Designing a minibinder for prephenate dehydratase

The target is prephenate dehydratase from Candidatus Bipolaricaulota.

Target sequence: MIKVAFQGELGAYGEEALHLHFGENCEPVPCVTFRDVFEAVKRKAVDYAVIPVENSIAGPVKEPQQLLQEYQPKIEGEIQLRVSHCLLGYPGSSLQTIKKVISHPQALAQSKKFLDQLGVENEPFYDTAGAAKWISEHKCTEVAAIASKKAAERYGLAILTESIESDSSNKTRFIIIR

Starting binder: MDEDELLDEEEAREELREFLREEYGYENNEEFYEFYIELFIKENPSGEYTLAEAIEFFESFEGRI

Co-folded model of the target and the binder:
């Protein structure tokens, strides 16, 4: 089974991107940092990696582009992933029980219209899938996360609202390296 | 600018904006970057800031969605 590295927690958009390209018959390998991803490829600890290089809202992703120059890996291709944010809650949650929303600042910013209408507190979290994981572990019906539909499936969370991103053209371009 | 110099809220906002203009695409998506600035101030309610703290806040998240 081929191994594919990505940055983030299982359920992250990077994992979704690698499955879009490689299908389900691969082993996702989560890495804490982008440098760890490039090192895993260099050491041949993985067969491939997926690296975000540009988001249509946030622009170029600076650190991965710097690492591409430093490591000069072989580029095998690229893929675009449509980014669709969902509001996720622990089973039994509803829009009426939520008092706080946690997620990566980029996901919070990209969902601003929805969050303004919801009118609850926002709090930054280290990534989207990590926020979903936190909800599943703490079982709190007063805190929701913004993450992907895949994160909801992985962590057994309820999707309270789908497609909350303000711009429906939100997409991230990933490069596949080896 | 000395990144360790203490700034008040207005100074911190303006210094972070200037950093984002120079190093990122602030002009191409001001609303998006203003969200980050507001979030930084909210998460650091002390009223005293350094440019180093503001930059670290932004860059610790960059690309890791």
């Amino acid at each position: 089974m081929i191994k594919v590295a990505f940055q983030g927690e299982l359920g992250a958009y990077g994992e979704e991107a690698l499955h879009l390209h490689f299908g389900e018959n691969c082993e996702p390998v989560p890495c804490v940092t982008f440098r760890d991803v490039f090192e895993a490829v260099k050491r041949k600890a993985v067969d491939y990696a997926v690296i975000p290089v540009e988001n249509s809202i946030a622009g170029p992703v600076k650190e991965p582009q710097q690492l591409l120059q430093e490591y000069q890996p072989k580029i095998e291709g690229e893929i675009q992933l449509r980014v669709s944010h969902c509001l996720l809650g622990y089973p039994g949650s509803s829009l009426q029980t939520i008092k706080k929303v946690i997620s990566h600042p980029q996901a919070l910013a990209q969902s601003k219209k929805f969050l303004d209408q919801l009118g609850v507190e926002n709090e930054p979290f280290y990534d989207t899938a990590g926020a979903a994981k936190w909800i599943s572990e703490h079982k709190c019906t007063e805190v929701a996360a913004i993450a992907s539909k895949k994160a909801a499936e992985r962590y057994g969370l309820a999707i309270l609202t789908e497609s909350i991103e303000s711009d429906s053209s939100n997409k991230t371009r990933f490069i596949i390296i080896r | 600018m000395d990144e360790d110099e203490l700034l008040d809220e207005e100074e911190a906002r303006e210094e972070l904006r200037e950093f984002l203009r120079e190093e990122y695409g602030y002009e191409n998506n001001e609303e998006f970057y203003e969200f980050y600035i507001e979030l930084f101030i909210k998460e650091n309610p002390s009223g005293e800031y350094t440019l180093a703290e503001a930059i670290e806040f932004f860059e610790s998240f960059e690309g890791r969605i």

Every structure and every effect on binding described here is a computed prediction, not a measurement.

1. Problem: The starting binder is the first reference. Its K42 hydrogen-bonds to the backbone of target N122, E43 rests on target P124, and F61 lies against target H104, P105 and P124. How would binding shift with K42L, E43V and F61Y? Solution: It would likely weaken sharply. The variant has no reliable placement. Leucine cannot make lysine's side-chain hydrogen bond, which may matter, but three replacements share the blame.

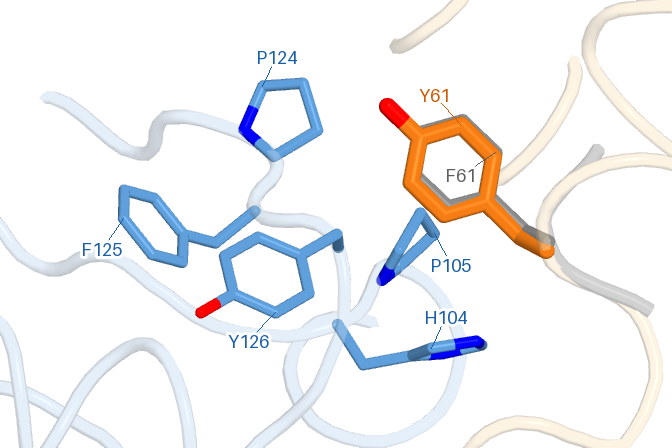
F61Y near target H104, P105 and P124, with the old side chain gray, the new one orange and target residues blue. Each close-up shows one of several predicted models, with close polar atoms joined by dashes; a bond that most other predictions lack is treated as absent in the text.

2. Problem: Binder E5 has no lasting contact, F32 in helix 2 touches target A58, Q106 and A109, and F61 is as before. Rate E5K, F32L and F61Y for affinity. Solution: Positive, most likely, and this variant becomes the reference. K5 stays clear, while L32 meets target P105, Q106 and A109. Y61 keeps a backbone hydrogen bond to target H104 and now leans on target Y126. Binder F35 gains target P105, though Y36 loses a hydrogen bond. The smaller leucine may let helix 2 settle more closely, and Y61 is evidently tolerable in this setting.

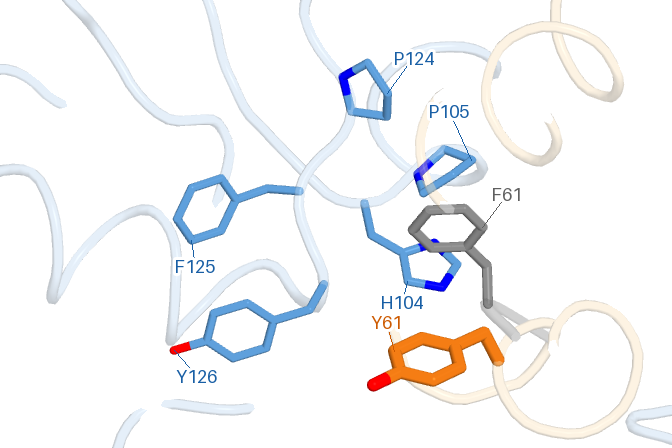
F61Y beside target H104, P124 and Y126.

3. Problem: Binder L32 and Y61 hold those new contacts, and R64, in the tail, lies along target Q7, T33 and F34. Is the L32V, Y61G, R64Q variant a stronger binder? Solution: No, it is predicted to be far weaker, with no dependable pose. All three side chains shrink, probably removing packing, and glycine may also loosen helix 3.

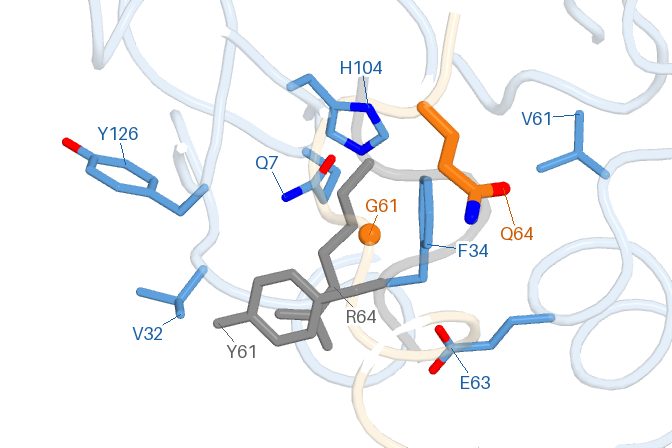
R64Q and Y61G near target Q7, F34, H104 and Y126.

4. Problem: In binder helix 3, F58 makes no regular contact and E62 only grazes target K62, H104 and Q106. What would F58Y and E62Q do to binding? Solution: It would probably strengthen, and both carry forward. Y58 remains off the interface, while Q62 hydrogen-bonds to the backbone of target P60 and K62. An amide can donate hydrogen bonds where a carboxylate only accepts, which may suit this loop, although Y58 could contribute indirectly.

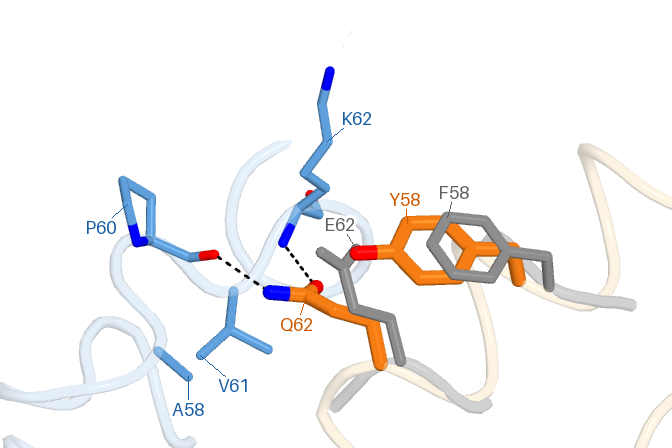
E62Q and F58Y with target P60, V61 and K62.

5. Problem: Binder Y24, in helix 1, hydrogen-bonds to target K62, and R64 covers target Q7, T33 and F34. Are Y24W and R64G positive, negative or null for affinity? Solution: Strongly negative, most likely. No convincing complex emerges. Tryptophan lacks tyrosine's hydroxyl and glycine strips the tail of a long side chain, so either loss could matter.

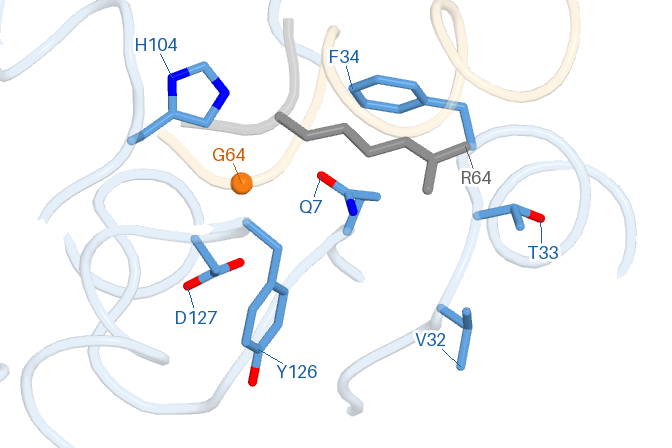
R64G near target Q7, T33 and F34.

6. Problem: Binder L39 nestles against target P105, P124, F125 and Y126, while S60 brushes target F34 and E63. Does the L39H, S60F variant bind more tightly? Solution: No, it is expected to bind much more weakly, and its placement is uncertain. Polar histidine may fit poorly among prolines and aromatic rings, or phenylalanine may crowd the edge.

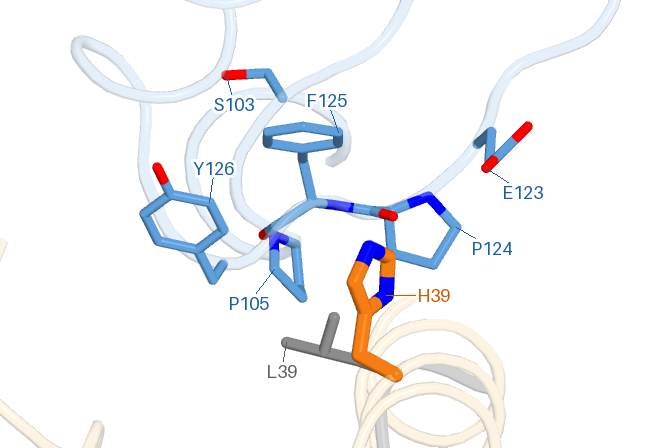
L39H near target P105, P124 and Y126, with the variant laid onto the reference pose.

7. Problem: Binder Y36 sits on target H104 and P105, S60 is peripheral, and Q62 bonds to the target backbone. How would binding respond to Y36F, S60R and Q62E? Solution: It would likely fall steeply. The model finds no trustworthy pose. Q62E gives up the amide, a plausible cost, but the missing hydroxyl or the bulky arginine may also be responsible.

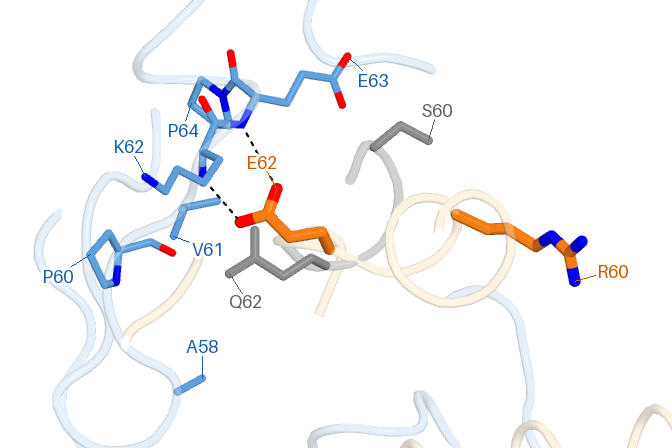
Q62E and S60R near target P60, K62 and E63.

8. Problem: Binder F35 spans target P105, L108, N122 and P124, beside Y36 on target H104 and P105; Q62 holds its backbone bonds. Rate F35V, Y36G and Q62V for affinity. Solution: Very negative, most likely, with no settled arrangement. Removing two rings probably hollows out the binding face of helix 2, and valine cannot replace glutamine's hydrogen bonds.

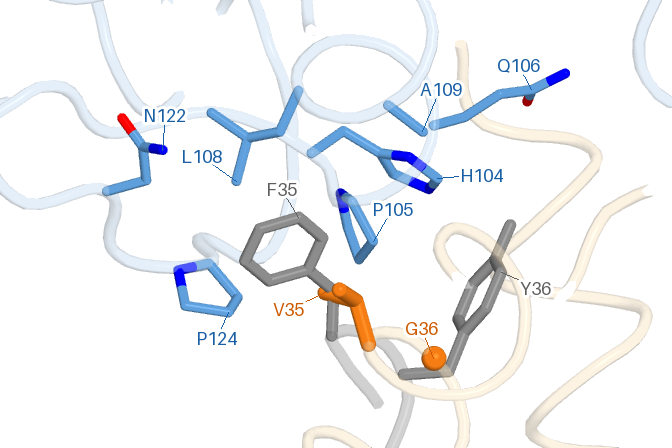
F35V and Y36G near target H104, P105, L108 and P124.

9. Problem: Binder L39 and Y61 both touch target Y126, with L39 also reaching target P105, P124 and F125. Is the L39K, Y61D variant a stronger binder? Solution: No, it is modelled as far weaker, and the pose shifts. K39 has no lasting contact. D61 adds a hydrogen bond to target H104 but leaves Y126. Binder N28 reaches target K112, while F35 and Y36 lose contacts. Charges seem poor substitutes on this largely nonpolar patch.

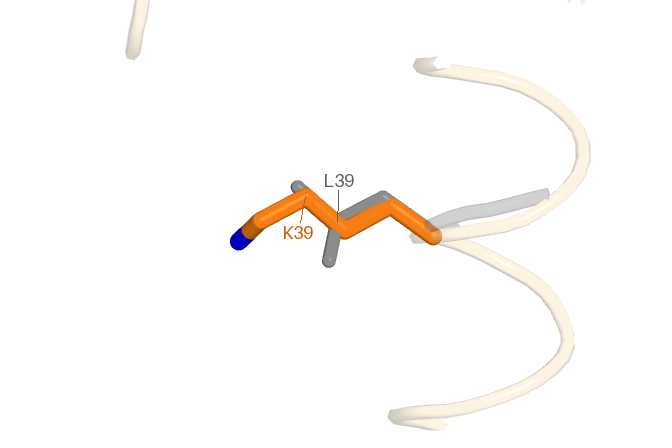
L39K with the old binder laid onto the new pose and no target residue close enough to draw.

10. Problem: Binder L32 contacts target P105 and A109, and Y36 contacts target H104 and P105. How would binding change with L32D and Y36L? Solution: It would probably weaken greatly. The variant docks unreliably. Aspartate would be costly to bury against proline and alanine, and leucine lacks tyrosine's flat face.

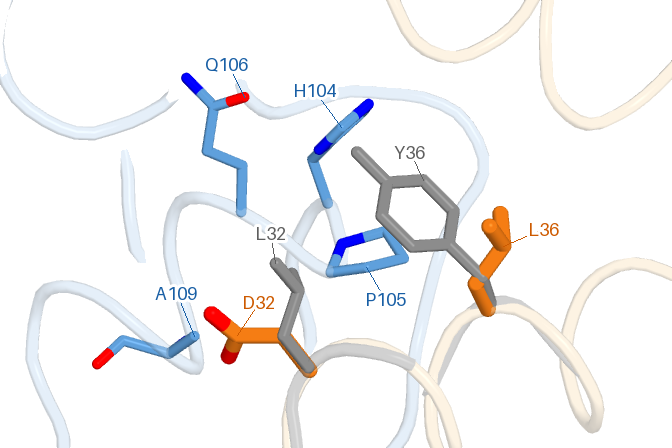
L32D and Y36L near target H104, P105 and A109, with the variant laid onto the reference pose.

11. Problem: Binder L32 and F35 share target P105, with L32 extending to A109 and F35 to L108, N122 and P124. Rate L32A and F35R for affinity. Solution: Heavily negative, most likely. No credible pose remains. Alanine probably leaves a gap, while arginine brings charge to a mostly hydrophobic site.

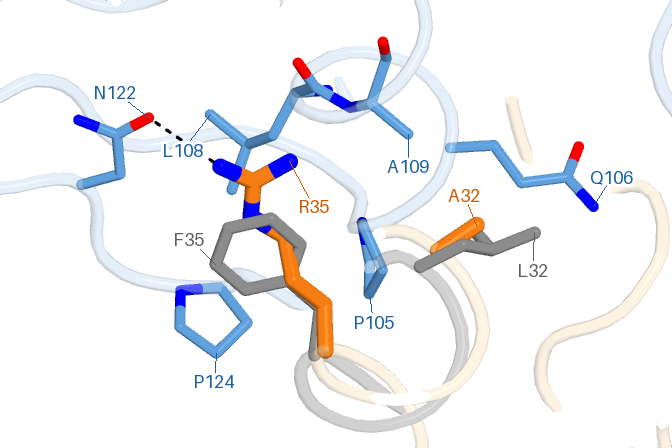
F35R and L32A near target P105, L108 and A109.

12. Problem: Binder R64 rests on target Q7, T33 and F34. The terminal I65 tucks among target Y13, H104, Q106, A107 and T128, its backbone bonding to T128. Does the R64A, I65V variant bind better? Solution: No, predicted binding is much weaker, and the pose is doubtful. Shortening both side chains may loosen the tail's grip.

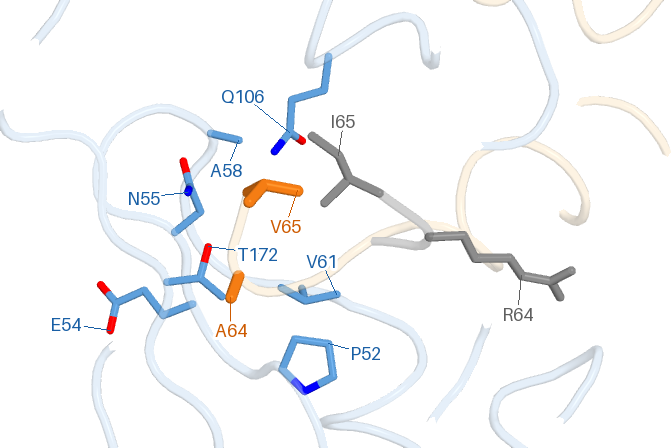
I65V and R64A near target P52, V61 and Q106, with the variant laid onto the reference pose.

13. Problem: Binder Y24 hydrogen-bonds to target K62, E31 forms a salt bridge with target K112, and K42 pairs with target E123 and the P124 backbone. How would binding shift with Y24W, E31I and K42R? Solution: It would likely weaken. W24 only packs on target K62, and I31 touches target A109 and K112. R42 keeps the salt bridge but loses the backbone bond. Despite new contacts from binder L32 and R64, three polar links disappear, which may explain the decline.

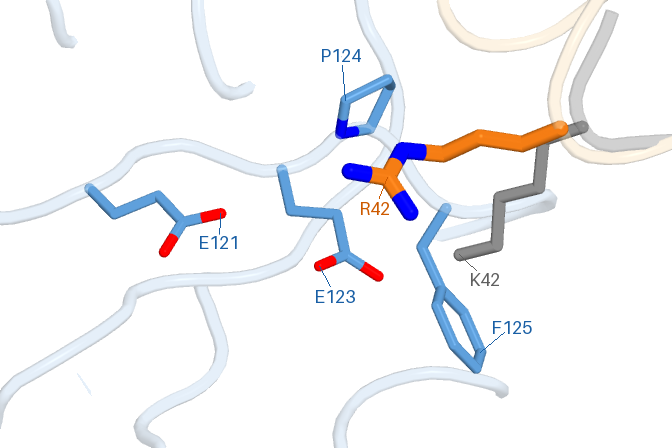
K42R beside target E123 and P124.

14. Problem: Binder F35 and Y36 flank target P105, reaching L108 and H104 respectively, and S60 skims target F34 and E63. Rate F35A, Y36T and S60N for affinity. Solution: Strongly negative, most likely. A35 retains only target P105, T36 hardly reaches it, and N60 grazes target E63. Binder L32 trades target A109 for Q106, and L39 loses target Y126. The small side chains apparently cannot cover what the rings did.

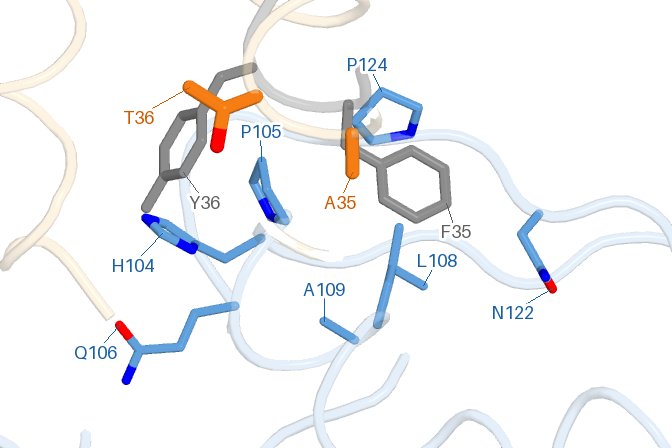
F35A and Y36T near target H104, P105 and L108.

15. Problem: In the reference, binder E43 has no steady partner and S60 lightly touches target F34 and E63. Is the E43M, S60E variant a stronger binder? Solution: Yes, it is predicted to be stronger and becomes the reference. M43 packs against target Y126, while E60 only brushes target E63. Binder L32 gains target Q106, and I65 adds a backbone-to-backbone hydrogen bond with target T128. Methionine plausibly extends the hydrophobic face of helix 2; the contacts suggest no clear role for E60.

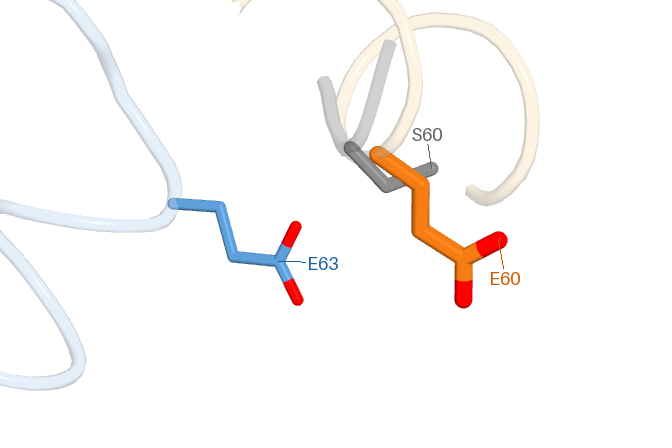
S60E beside target E63.

16. Problem: Binder E30 in helix 2 and A54 in helix 3 make no sustained target contact. What would E30K and A54G do to binding? Solution: It would probably not shift, so the reference stands. Neither new residue engages the target, which likely explains the indifference.

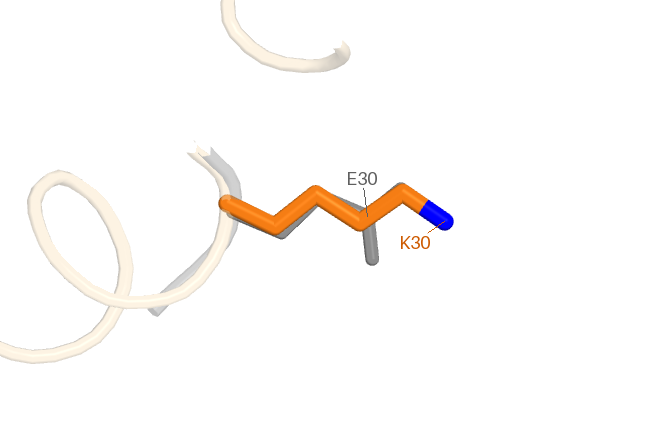
E30K, with no target residue close enough to draw.

The best design is variant 15, carrying E5K, F32L, E43M, F58Y, S60E, F61Y and E62Q. It has a confidently modelled interface and far better predicted binding than the start.

Final binder: MDEDKLLDEEEAREELREFLREEYGYENNEELYEFYIELFIKMNPSGEYTLAEAIEFYEEYQGRI

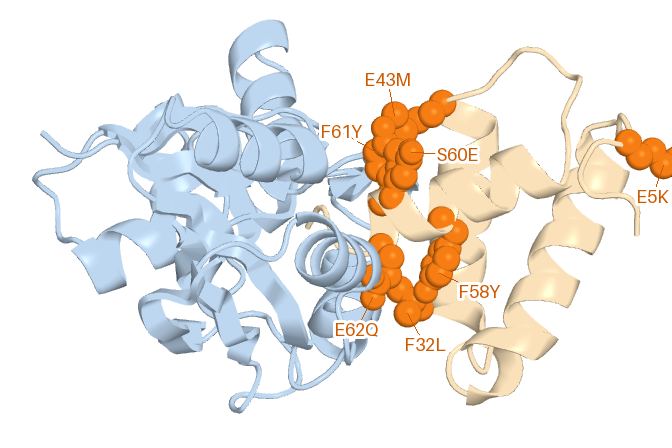
The final complex, with the target pale blue, the binder pale orange and side chains that differ from the start as orange spheres.

The predictions favor a hydrophobic helix 2 over target P105, L108, A109, P124 and Y126: leucines at binder 32 and 39, aromatic rings at 35 and 36, and methionine at 43. At its borders they favor binder E31 and K42, paired with target K112 and E123. Toward the C-terminus, they favor Y61 against target Y126, an amide at 62 for the target backbone, and full-sized R64 and I65. Because replacements always come in groups, these preferences are inferences. The patterns to avoid are shrinking the central or tail side chains, placing charges on the nonpolar patch, and trading the bordering polar links for packing alone.